# Antibody Fv variants against MazF

The target was MazF, the toxin of the MazE/MazF toxin-antitoxin system.

Target sequence: MTKGKIFLVPFPYDDLSANKLRPAACLTNPLGARRHVIIAYITSRLPTNLLETDIVLDASHPDFQASGLRVPSTIRLHQLVSVSTVVVQRELGELSSDTQAQIAEKLYTLLSQ

Starting Fv: VH: QVQLQESGPGLVKPSQTLSLTCSFSGFSLSSEDGYDGWIRQPSGKGLEWLAYIYPNGDTYYNPSLKSRLTISKDTSKNQVSLKITSVTAADTAVYFCARGNDMGIDYWGQGTLVTVSS VL: DIQMTQSTSSLSASVGDRVTITCRASQRIRDLLAWYQQKPGKAVKLLIYYADFLYSGVPSRFSGSGSGTDYTLTISSLQQEDFATYFCQQTYKIPSTFGQGTKLEIK

This is the structural model for those sequences.
């Protein structure tokens, strides 16, 4: 039961901190025998050029407290990665069903273009 | 193999502008969530965060000093600079450059002492 | 601003001792707390982040604990190289703030 959870996962693109964690939104339950999940990375910054696929979780967002995010953040739905559940280090919280539906709609629209 | 090296004047007179430069080696400033920044430590006192700069150019300043601080970066030289205007004796400190994110500071320079004295 | 208080400024201990250093925040900081080791003439080292995650390359004798406003750094069996000053930092709100430090000295 991983879909909709906010996890701390290693940051595989950052040469600085291969061993330092960052938040990610888990978009799926585990898949296949190797138990991979699809995640979207979360930045602690508000992008100056928001994409239609970005979801801003600021302090006023209804999911902010339940997400376990410590600061206003943005889910970057264009930054998707497949990772093994083995690399997940901590669960921070979860997204509401409404936000999960919003994510699905944004991804569907993106992939249908 | 990440190394940060501060460069500064050592001695600055009151009311002048203090200029510091940090040179980075071993990596680039490409991480979206990482920052470079400056922290200082007055003699016998605690550490004080001063300013951060992100790869996209966004800057954040300690509100108590914000009007006197300017942080900038030169990606071609792999350098980050800090200016502090109108210095007083209260600005005497060891100045550290730093690289980290909102979880903490992974890399610190060794520090450079700046003394503000007539 | 969030004040970070390390109630003990200096602590004497012997090699092999279990040492505990405390840090208190003036408000809840949601575990966005880091611990650092500072030695004269050396670069400051990150030990612990997010209250209890061990930074890469840090010996396993270091651990962090706590939540809310009260946080602890523990060294389970003190080594000669561990005599240093230790600082906590909250990274929850700007300005990010540090504790005053706890100097760990040889007894």
């Amino acid at each position: 039961m991983t879909k909709g959870k906010i996890f701390l996962v290693p940051f595989p693109y950052d040469d600085l901190s291969a061993n330092k964690l960052r938040p990610a939104a888990c978009l799926t339950n585990p898949l296949g025998a190797r138990r991979h999940v699809i995640i979207a990375y979360i930045t602690s910054r508000l992008p100056t050029n928001l994409l239609e696929t970005d979801i801003v979780l600021d302090a006023s967002h209804p999911d902010f407290q339940a997400s376990g995010l410590r600061v206003p953040s943005t889910i970057r739905l264009h930054q998707l990665v497949s990772v093994s559940t083995v690399v997940v280090q901590r669960e921070l919280g979860e997204l509401s069903s409404d936000t999960q539906a919003q994510i699905a709609e944004k991804l569907y629209t993106l992939l249908s273009q | 193999q990440v190394q940060l090296q501060e460069s500064g004047p050592g001695l600055v007179k009151p009311s002048q502008t203090l200029s510091l430069t940090c040179s980075f080696s071993g990596f680039s400033l490409s991480s979206e969530d990482g920052y470079d920044g400056w922290i200082r430590q007055p003699s016998g006192k605690g550490l004080e965060w001063l300013a951060y700069i992100y790869p996209n150019g966004d800057t954040y300043y300690n509100p108590s000093l914000k009007s006197r601080l300017t942080i900038s970066k030169d990606t071609s030289k792999n350098q980050v600079s800090l200016k502090i205007t109108s210095v007083t004796a209260a600005d005497t400190a060891v100045y550290f450059c730093a690289r980290g994110n909102d979880m903490g500071i992974d890399y610190w320079g060794q520090g450079t002492l700046v003394t503000v004295s007539s | 601003d969030i004040q970070m208080t390390q109630s003990t400024s200096s602590l004497s201990a012997s090699v092999g001792d279990r040492v505990t250093i405390t840090c208190r925040a003036s408000q809840r900081i949601r575990d966005l707390l880091a611990w650092y080791q500072q030695k004269p003439g050396k670069a400051v080292k990150l030990l612990i982040y997010y209250a209890d995650f061990l930074y890469s390359g840090v010996p396993s004798r270091f651990s962090g604990s706590g939540s809310g406003t009260d946080y602890t750094l523990t060294i389970s069996s003190l080594q000669q190289e561990d005599f240093a000053t230790y600082f906590c930092q909250q990274t929850y709100k700007i300005p990010s703030t540090f504790g005053q430090g706890t100097k760990l000295e040889i007894k």

The site consisted mostly of MazF loops and strands. It offered basic side chains (K20, R22, R45, R70, R76, R90), aromatic and aliphatic surfaces (L8, Y13, L21, Y41, V71, L92) and the acidic pair D14 and D15.

All structures and outcomes here were computed, not measured. Binder residues are labelled VH or VL, and numbering is sequential along each chain. Each variant was built on and compared with the reference, the best design up to that point. The first reference was the starting Fv, which could not be placed confidently on MazF.

## 1. VH N56W and VL F53H

Carrying N to W at VH position 56 and F to H at VL position 53, the binder formed a weaker predicted interaction than the reference. Neither design had a reliable pose, so contacts could not explain the effect of these CDR-H2 and CDR-L2 substitutions.

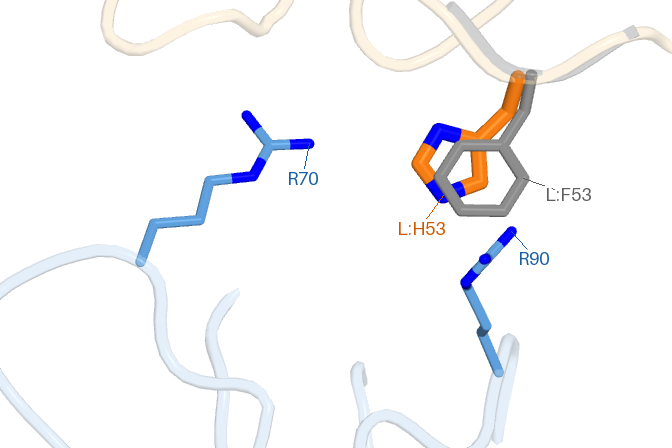
VL F53H near target R70 and R90, with the old binder laid onto the new pose, the old side chain gray, the new one orange and target residues blue. Throughout, dashed lines are the polar contacts of just the one model drawn; the text follows the consensus of the predictions, so the two can differ.

## 2. VL Y49N and F53V

Relative to the reference, Y to N at VL position 49 and F to V at VL position 53 made the predicted interaction weaker. The framework and CDR-L2 each lost an aromatic ring, but the pose remained too uncertain to interpret.

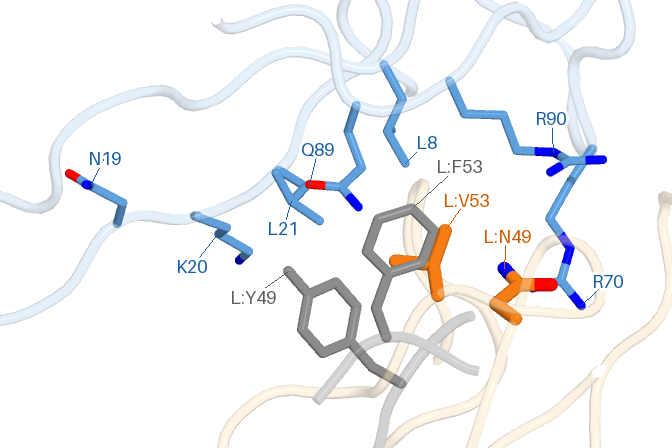
VL Y49N and F53V near target K20, L21 and R90.

## 3. VL F53I and Y55D

F to I at VL position 53 and Y to D at VL position 55, both within CDR-L2, strongly favored predicted binding. A confident pose emerged, with VL I53 against target L21 and R90. A branched hydrocarbon plausibly suited the leucine and the aliphatic stem of the arginine. VL D55 made no consistent target contact, although an indirect contribution could not be excluded. This variant became the reference.

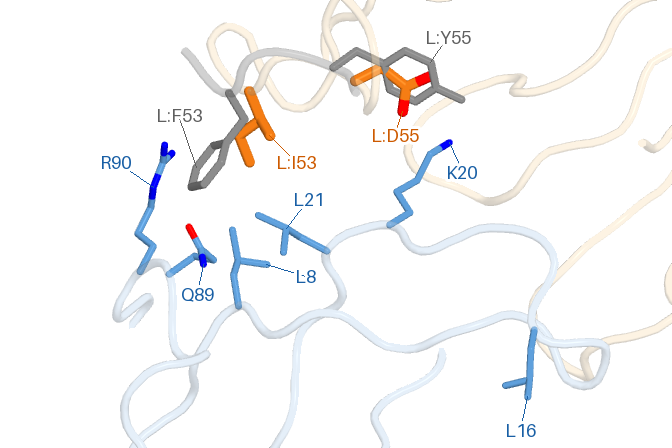
VL F53I and Y55D near target L8, K20, L21 and R90.

## 4. VH E32D and G104A

With E to D at VH position 32 and G to A at VH position 104 in place, predicted engagement was far worse than with the reference, and the pose became uncertain. VH E32 in CDR-H1 had formed a salt bridge with target R76 and a backbone hydrogen bond to target R45. The backbone of VH G104 in CDR-H3 had bonded to target K20. Aspartate may have been too short, or the added methyl may have disturbed the loop.

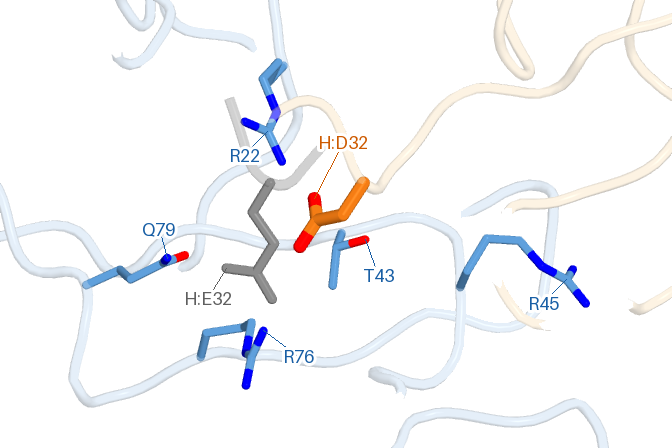
VH E32D near target T43, R45, R76 and Q79.

## 5. VH N101D and D106P

Carrying N to D at VH position 101 and D to P at VH position 106, the binder was predicted to interact more weakly than the reference. In CDR-H3, position 101 traded a hydrogen bond to target K20 for salt bridges with K20 and R22. VH P106 rested against target Y13 but lacked the aspartate's hydrogen bond to it and its salt bridge with target K20. Those losses, or proline's rigidity, probably outweighed the gain.

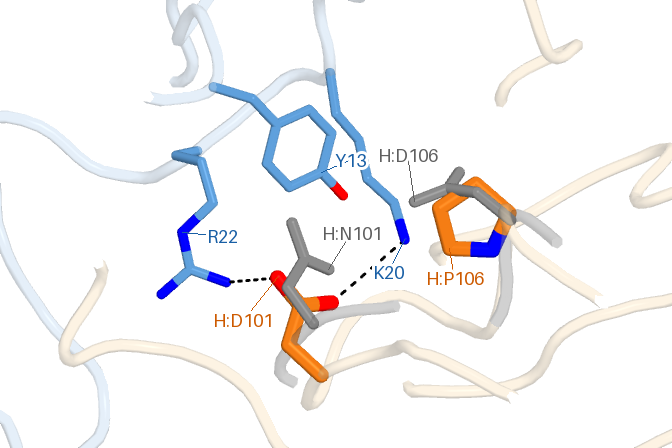
VH N101D and D106P near target Y13, K20 and R22.

## 6. VH D33L and N56Y

Relative to the reference, D to L at VH position 33 and N to Y at VH position 56 made the modelled interaction far weaker, leaving no dependable pose. VH D33 in CDR-H1 had paired with target R22 and hydrogen-bonded to Y41 and T43, which a leucine side chain cannot do. Tyrosine may also have disrupted the hydrogen bond from VH N56 to target R45.

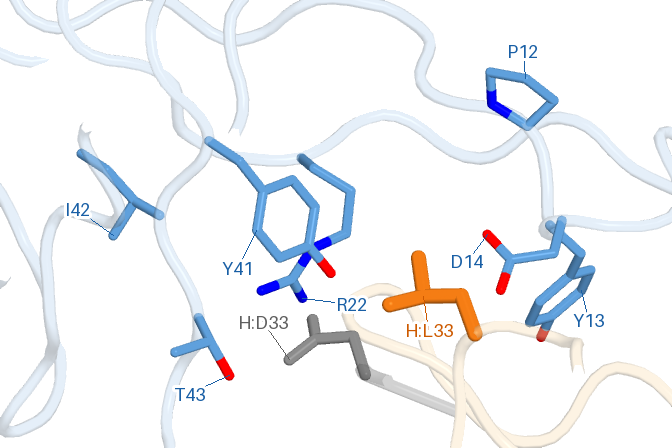
VH D33L laid onto the earlier design's pose, near target R22, Y41 and T43.

## 7. VH D33E and Y54D

D to E at VH position 33 and Y to D at VH position 54 strongly disfavored predicted binding, and the Fv could no longer be placed reliably. Glutamate kept the charge, but its length may not have fitted the network around target R22, Y41 and T43. Removing VH Y54, which had lain against target R45, could equally have been responsible.

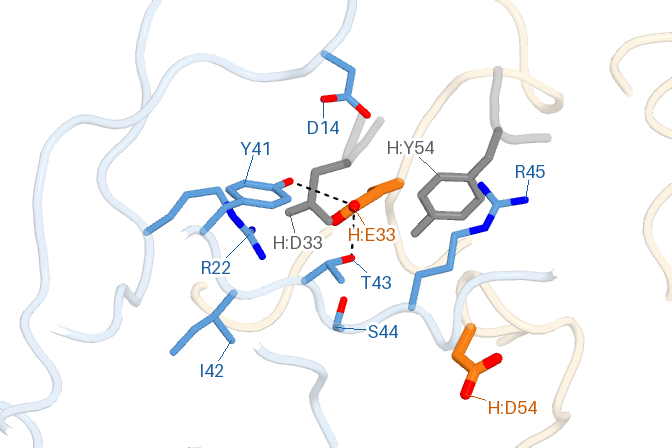
VH D33E and Y54D near target R22, Y41, T43 and R45.

## 8. VH I105Q and VL I53Q

With I to Q at both VH position 105 and VL position 53, the target was engaged far worse in the model than by the reference, with no trustworthy pose. VH I105 had only grazed target K20, whereas VL I53 had packed against target L21 and R90. A polar amide on that patch was a plausible cause, though VH I105 may have supported CDR-H3.

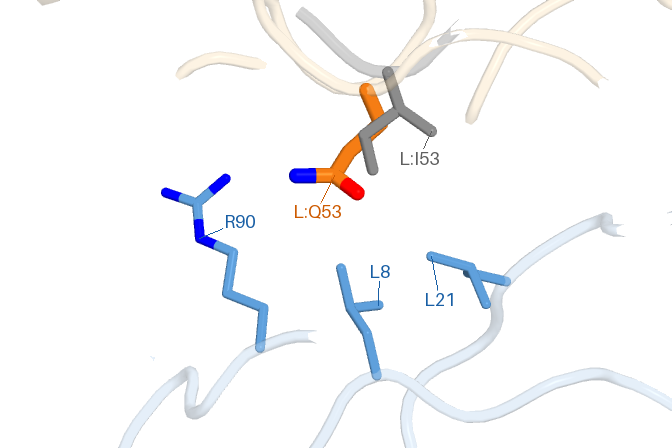
VL I53Q near target L8, L21 and R90.

## 9. VH S31F and N101D

Carrying S to F at VH position 31 and N to D at VH position 101, the binder formed a stronger predicted interaction than the reference. Serine had scarcely reached target Y13. Phenylalanine packed against target Y13, L16, R22 and Y41, and its backbone bonded to D15. VH D101 again replaced a hydrogen bond with salt bridges to target K20 and R22.

Nearby, VH S30 gained a hydrogen bond to target D15, and VH E32 added contacts with target Y41 and T43. Fuller packing and charge pairing may both have helped, and both substitutions were carried forward.

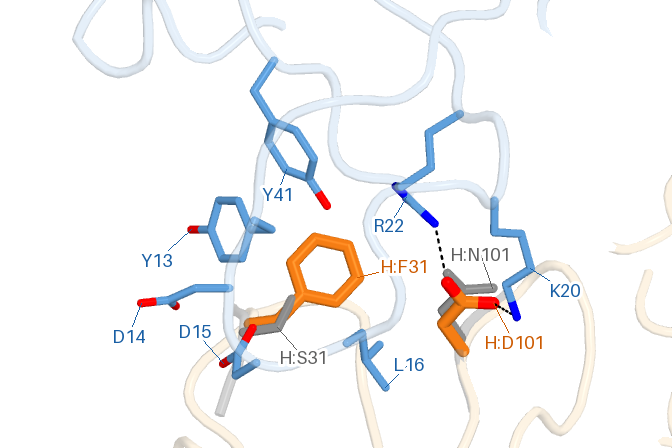
VH S31F and N101D near target Y13, L16, K20, R22 and Y41.

## 10. VH F31D and E32D

Relative to the new reference, F to D at VH position 31 and E to D at VH position 32 weakened the predicted interaction. VH D31 gave up the ring's packing and brought negative charge close to target D14. VH D32 held none of glutamate's contacts with target Y41, T43, R45, R76 and Q79, suggesting that reach mattered as well as charge. New CDR-H3 contacts with target Y13 did not compensate.

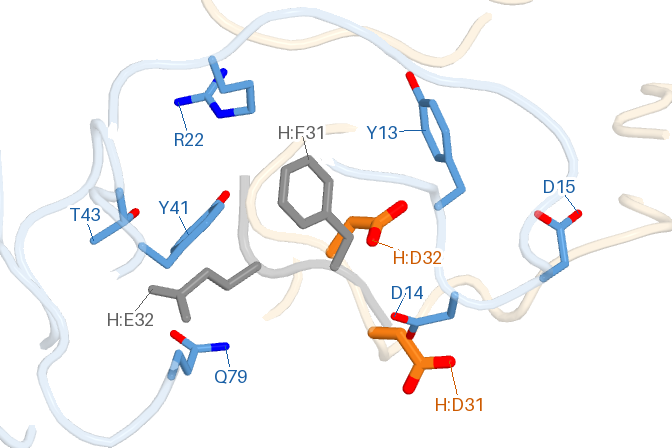
VH F31D and E32D near target D14, Y41, T43 and Q79.

## 11. VH F27Y and VL Y92W

F to Y at VH position 27 and Y to W at VL position 92 strongly disfavored computed binding. VL W92 in CDR-L3 kept contact with target V71 and added R70, but VH Y27 largely lost phenylalanine's packing against target D15. Hydrogen bonds from VH S30 to target D15 and from VH E32 to target T43 and Q79 also disappeared, suggesting a shift in CDR-H1.

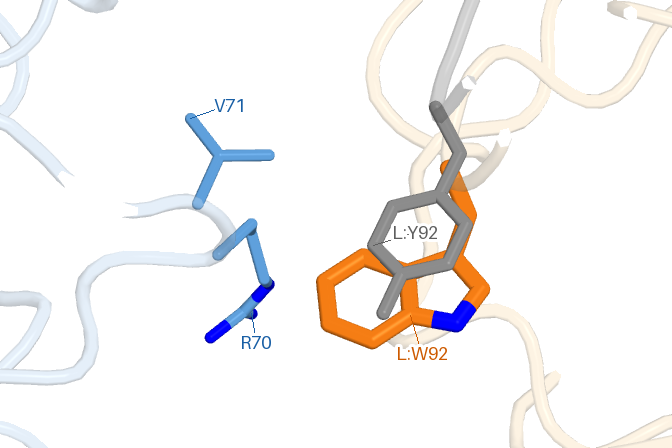
VL Y92W near target R70 and V71.

## 12. VH F31D and Y54G

With F to D at VH position 31 and Y to G at VH position 54 in place, predicted engagement was far worse than with the reference, and no reliable pose remained. The likely cost was lost aromatic packing, around target Y13 and Y41 for CDR-H1 and at target R45 for CDR-H2.

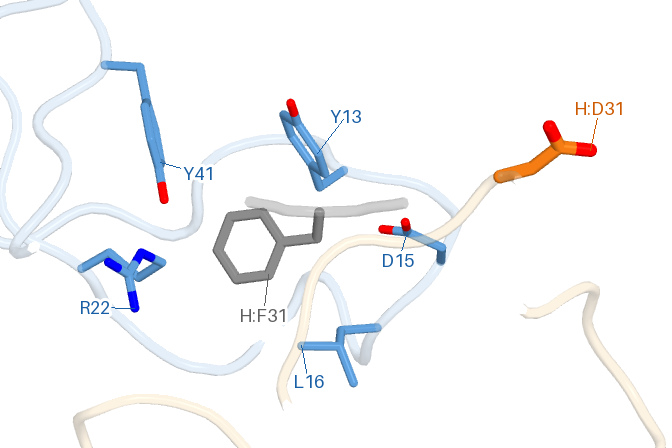
VH F31D laid onto the earlier design's pose, near target Y13, R22 and Y41.

## 13. VH Y60W and D106Q

Carrying Y to W at VH position 60 and D to Q at VH position 106, the binder had a weaker modelled interaction than the reference. VH position 60 lost only a marginal contact with target R45. VH Q106 merely brushed target K20, so the missing salt bridge seemed the larger cost. CDR-H1 also lost contacts with target Y13, D15 and Y41, while gaining one with F11.

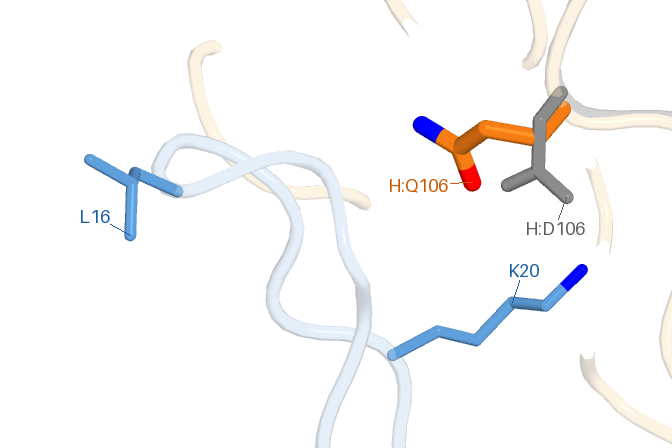
VH D106Q near target L16 and K20.

## 14. VH F31I and N56D

Relative to the reference, F to I at VH position 31 and N to D at VH position 56 strengthened the predicted interaction. VH I31 retained packing against target Y13, R22 and Y41, without the L16 and D15 contacts. VH D56 turned a glancing contact with target R45 into a salt bridge, a plausible but unisolated source of the gain. VH D33 gained packing against target Y41, while VH E32 lost its hydrogen bond to target T43. Both substitutions were kept.

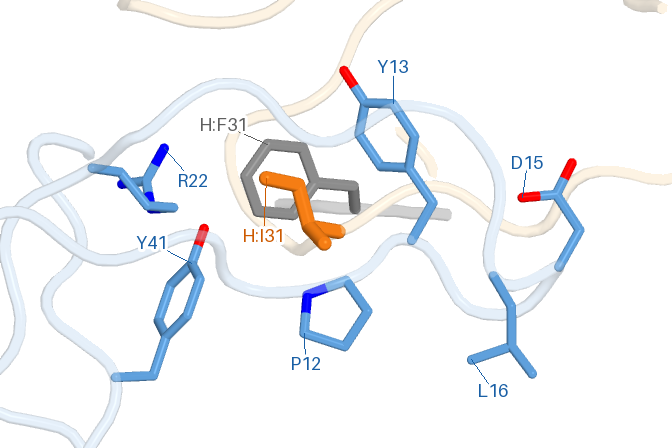
VH F31I near target Y13, R22 and Y41.

## 15. VH D102N and VL Y92L

D to N at VH position 102 and Y to L at VL position 92 strongly disfavored predicted binding. The neutral amide in CDR-H3 kept the hydrogen bond to target S44 but lost the salt bridge with R22. Leucine hardly reached target V71, where tyrosine had packed. Contacts from VH E32 to target Q79 and VH D33 to target Y41 also went, and either substitution could have contributed.

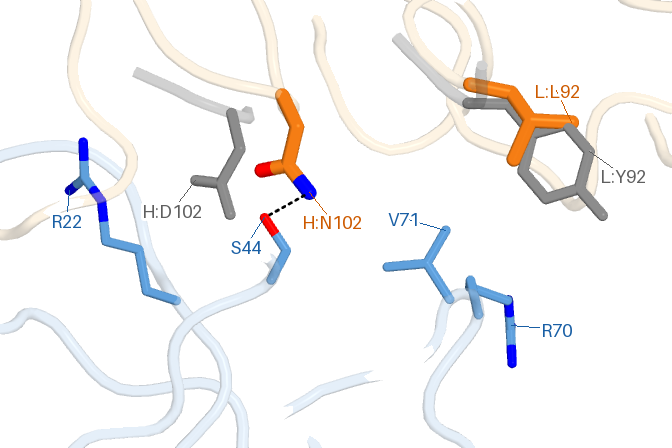
VH D102N and VL Y92L near target R22, S44, R70 and V71.

## The best design and what the predictions favor

Variant 14 was the best overall, with far better predicted binding than the start. It carried VH S31I, N56D and N101D, plus VL F53I and Y55D.

Final Fv: VH: QVQLQESGPGLVKPSQTLSLTCSFSGFSLSIEDGYDGWIRQPSGKGLEWLAYIYPDGDTYYNPSLKSRLTISKDTSKNQVSLKITSVTAADTAVYFCARGDDMGIDYWGQGTLVTVSS VL: DIQMTQSTSSLSASVGDRVTITCRASQRIRDLLAWYQQKPGKAVKLLIYYADILDSGVPSRFSGSGSGTDYTLTISSLQQEDFATYFCQQTYKIPSTFGQGTKLEIK

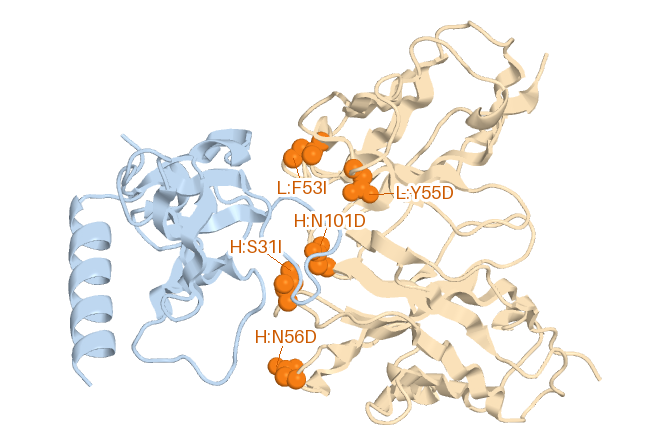
The final complex, with MazF pale blue, the Fv pale orange and side chains that differ from the start as orange spheres.

The predictions favored acidic VH side chains facing MazF's basic residues: E32 at target R76, D33 and D102 at target R22, D56 and D58 at target R45, and D101 and D106 at target K20. VL D31 and D52, never varied, similarly paired with target R70 and R90.

They also favored hydrophobic packing among those charges: isoleucine or phenylalanine at VH 31, isoleucine at VL 53, and the existing rings of VH F27, VH Y54 and VL Y92. VL Y49 and Y50 covered the neighboring target surface around L21 and L8.

Because substitutions came in pairs, these individual preferences remain inferences. The predictions argued against shortening VH E32, changing VH D33, neutralizing VH D102 or D106, or placing an acid at VH 31. They also argued against large rings at VH 56 and polar side chains at VL 53.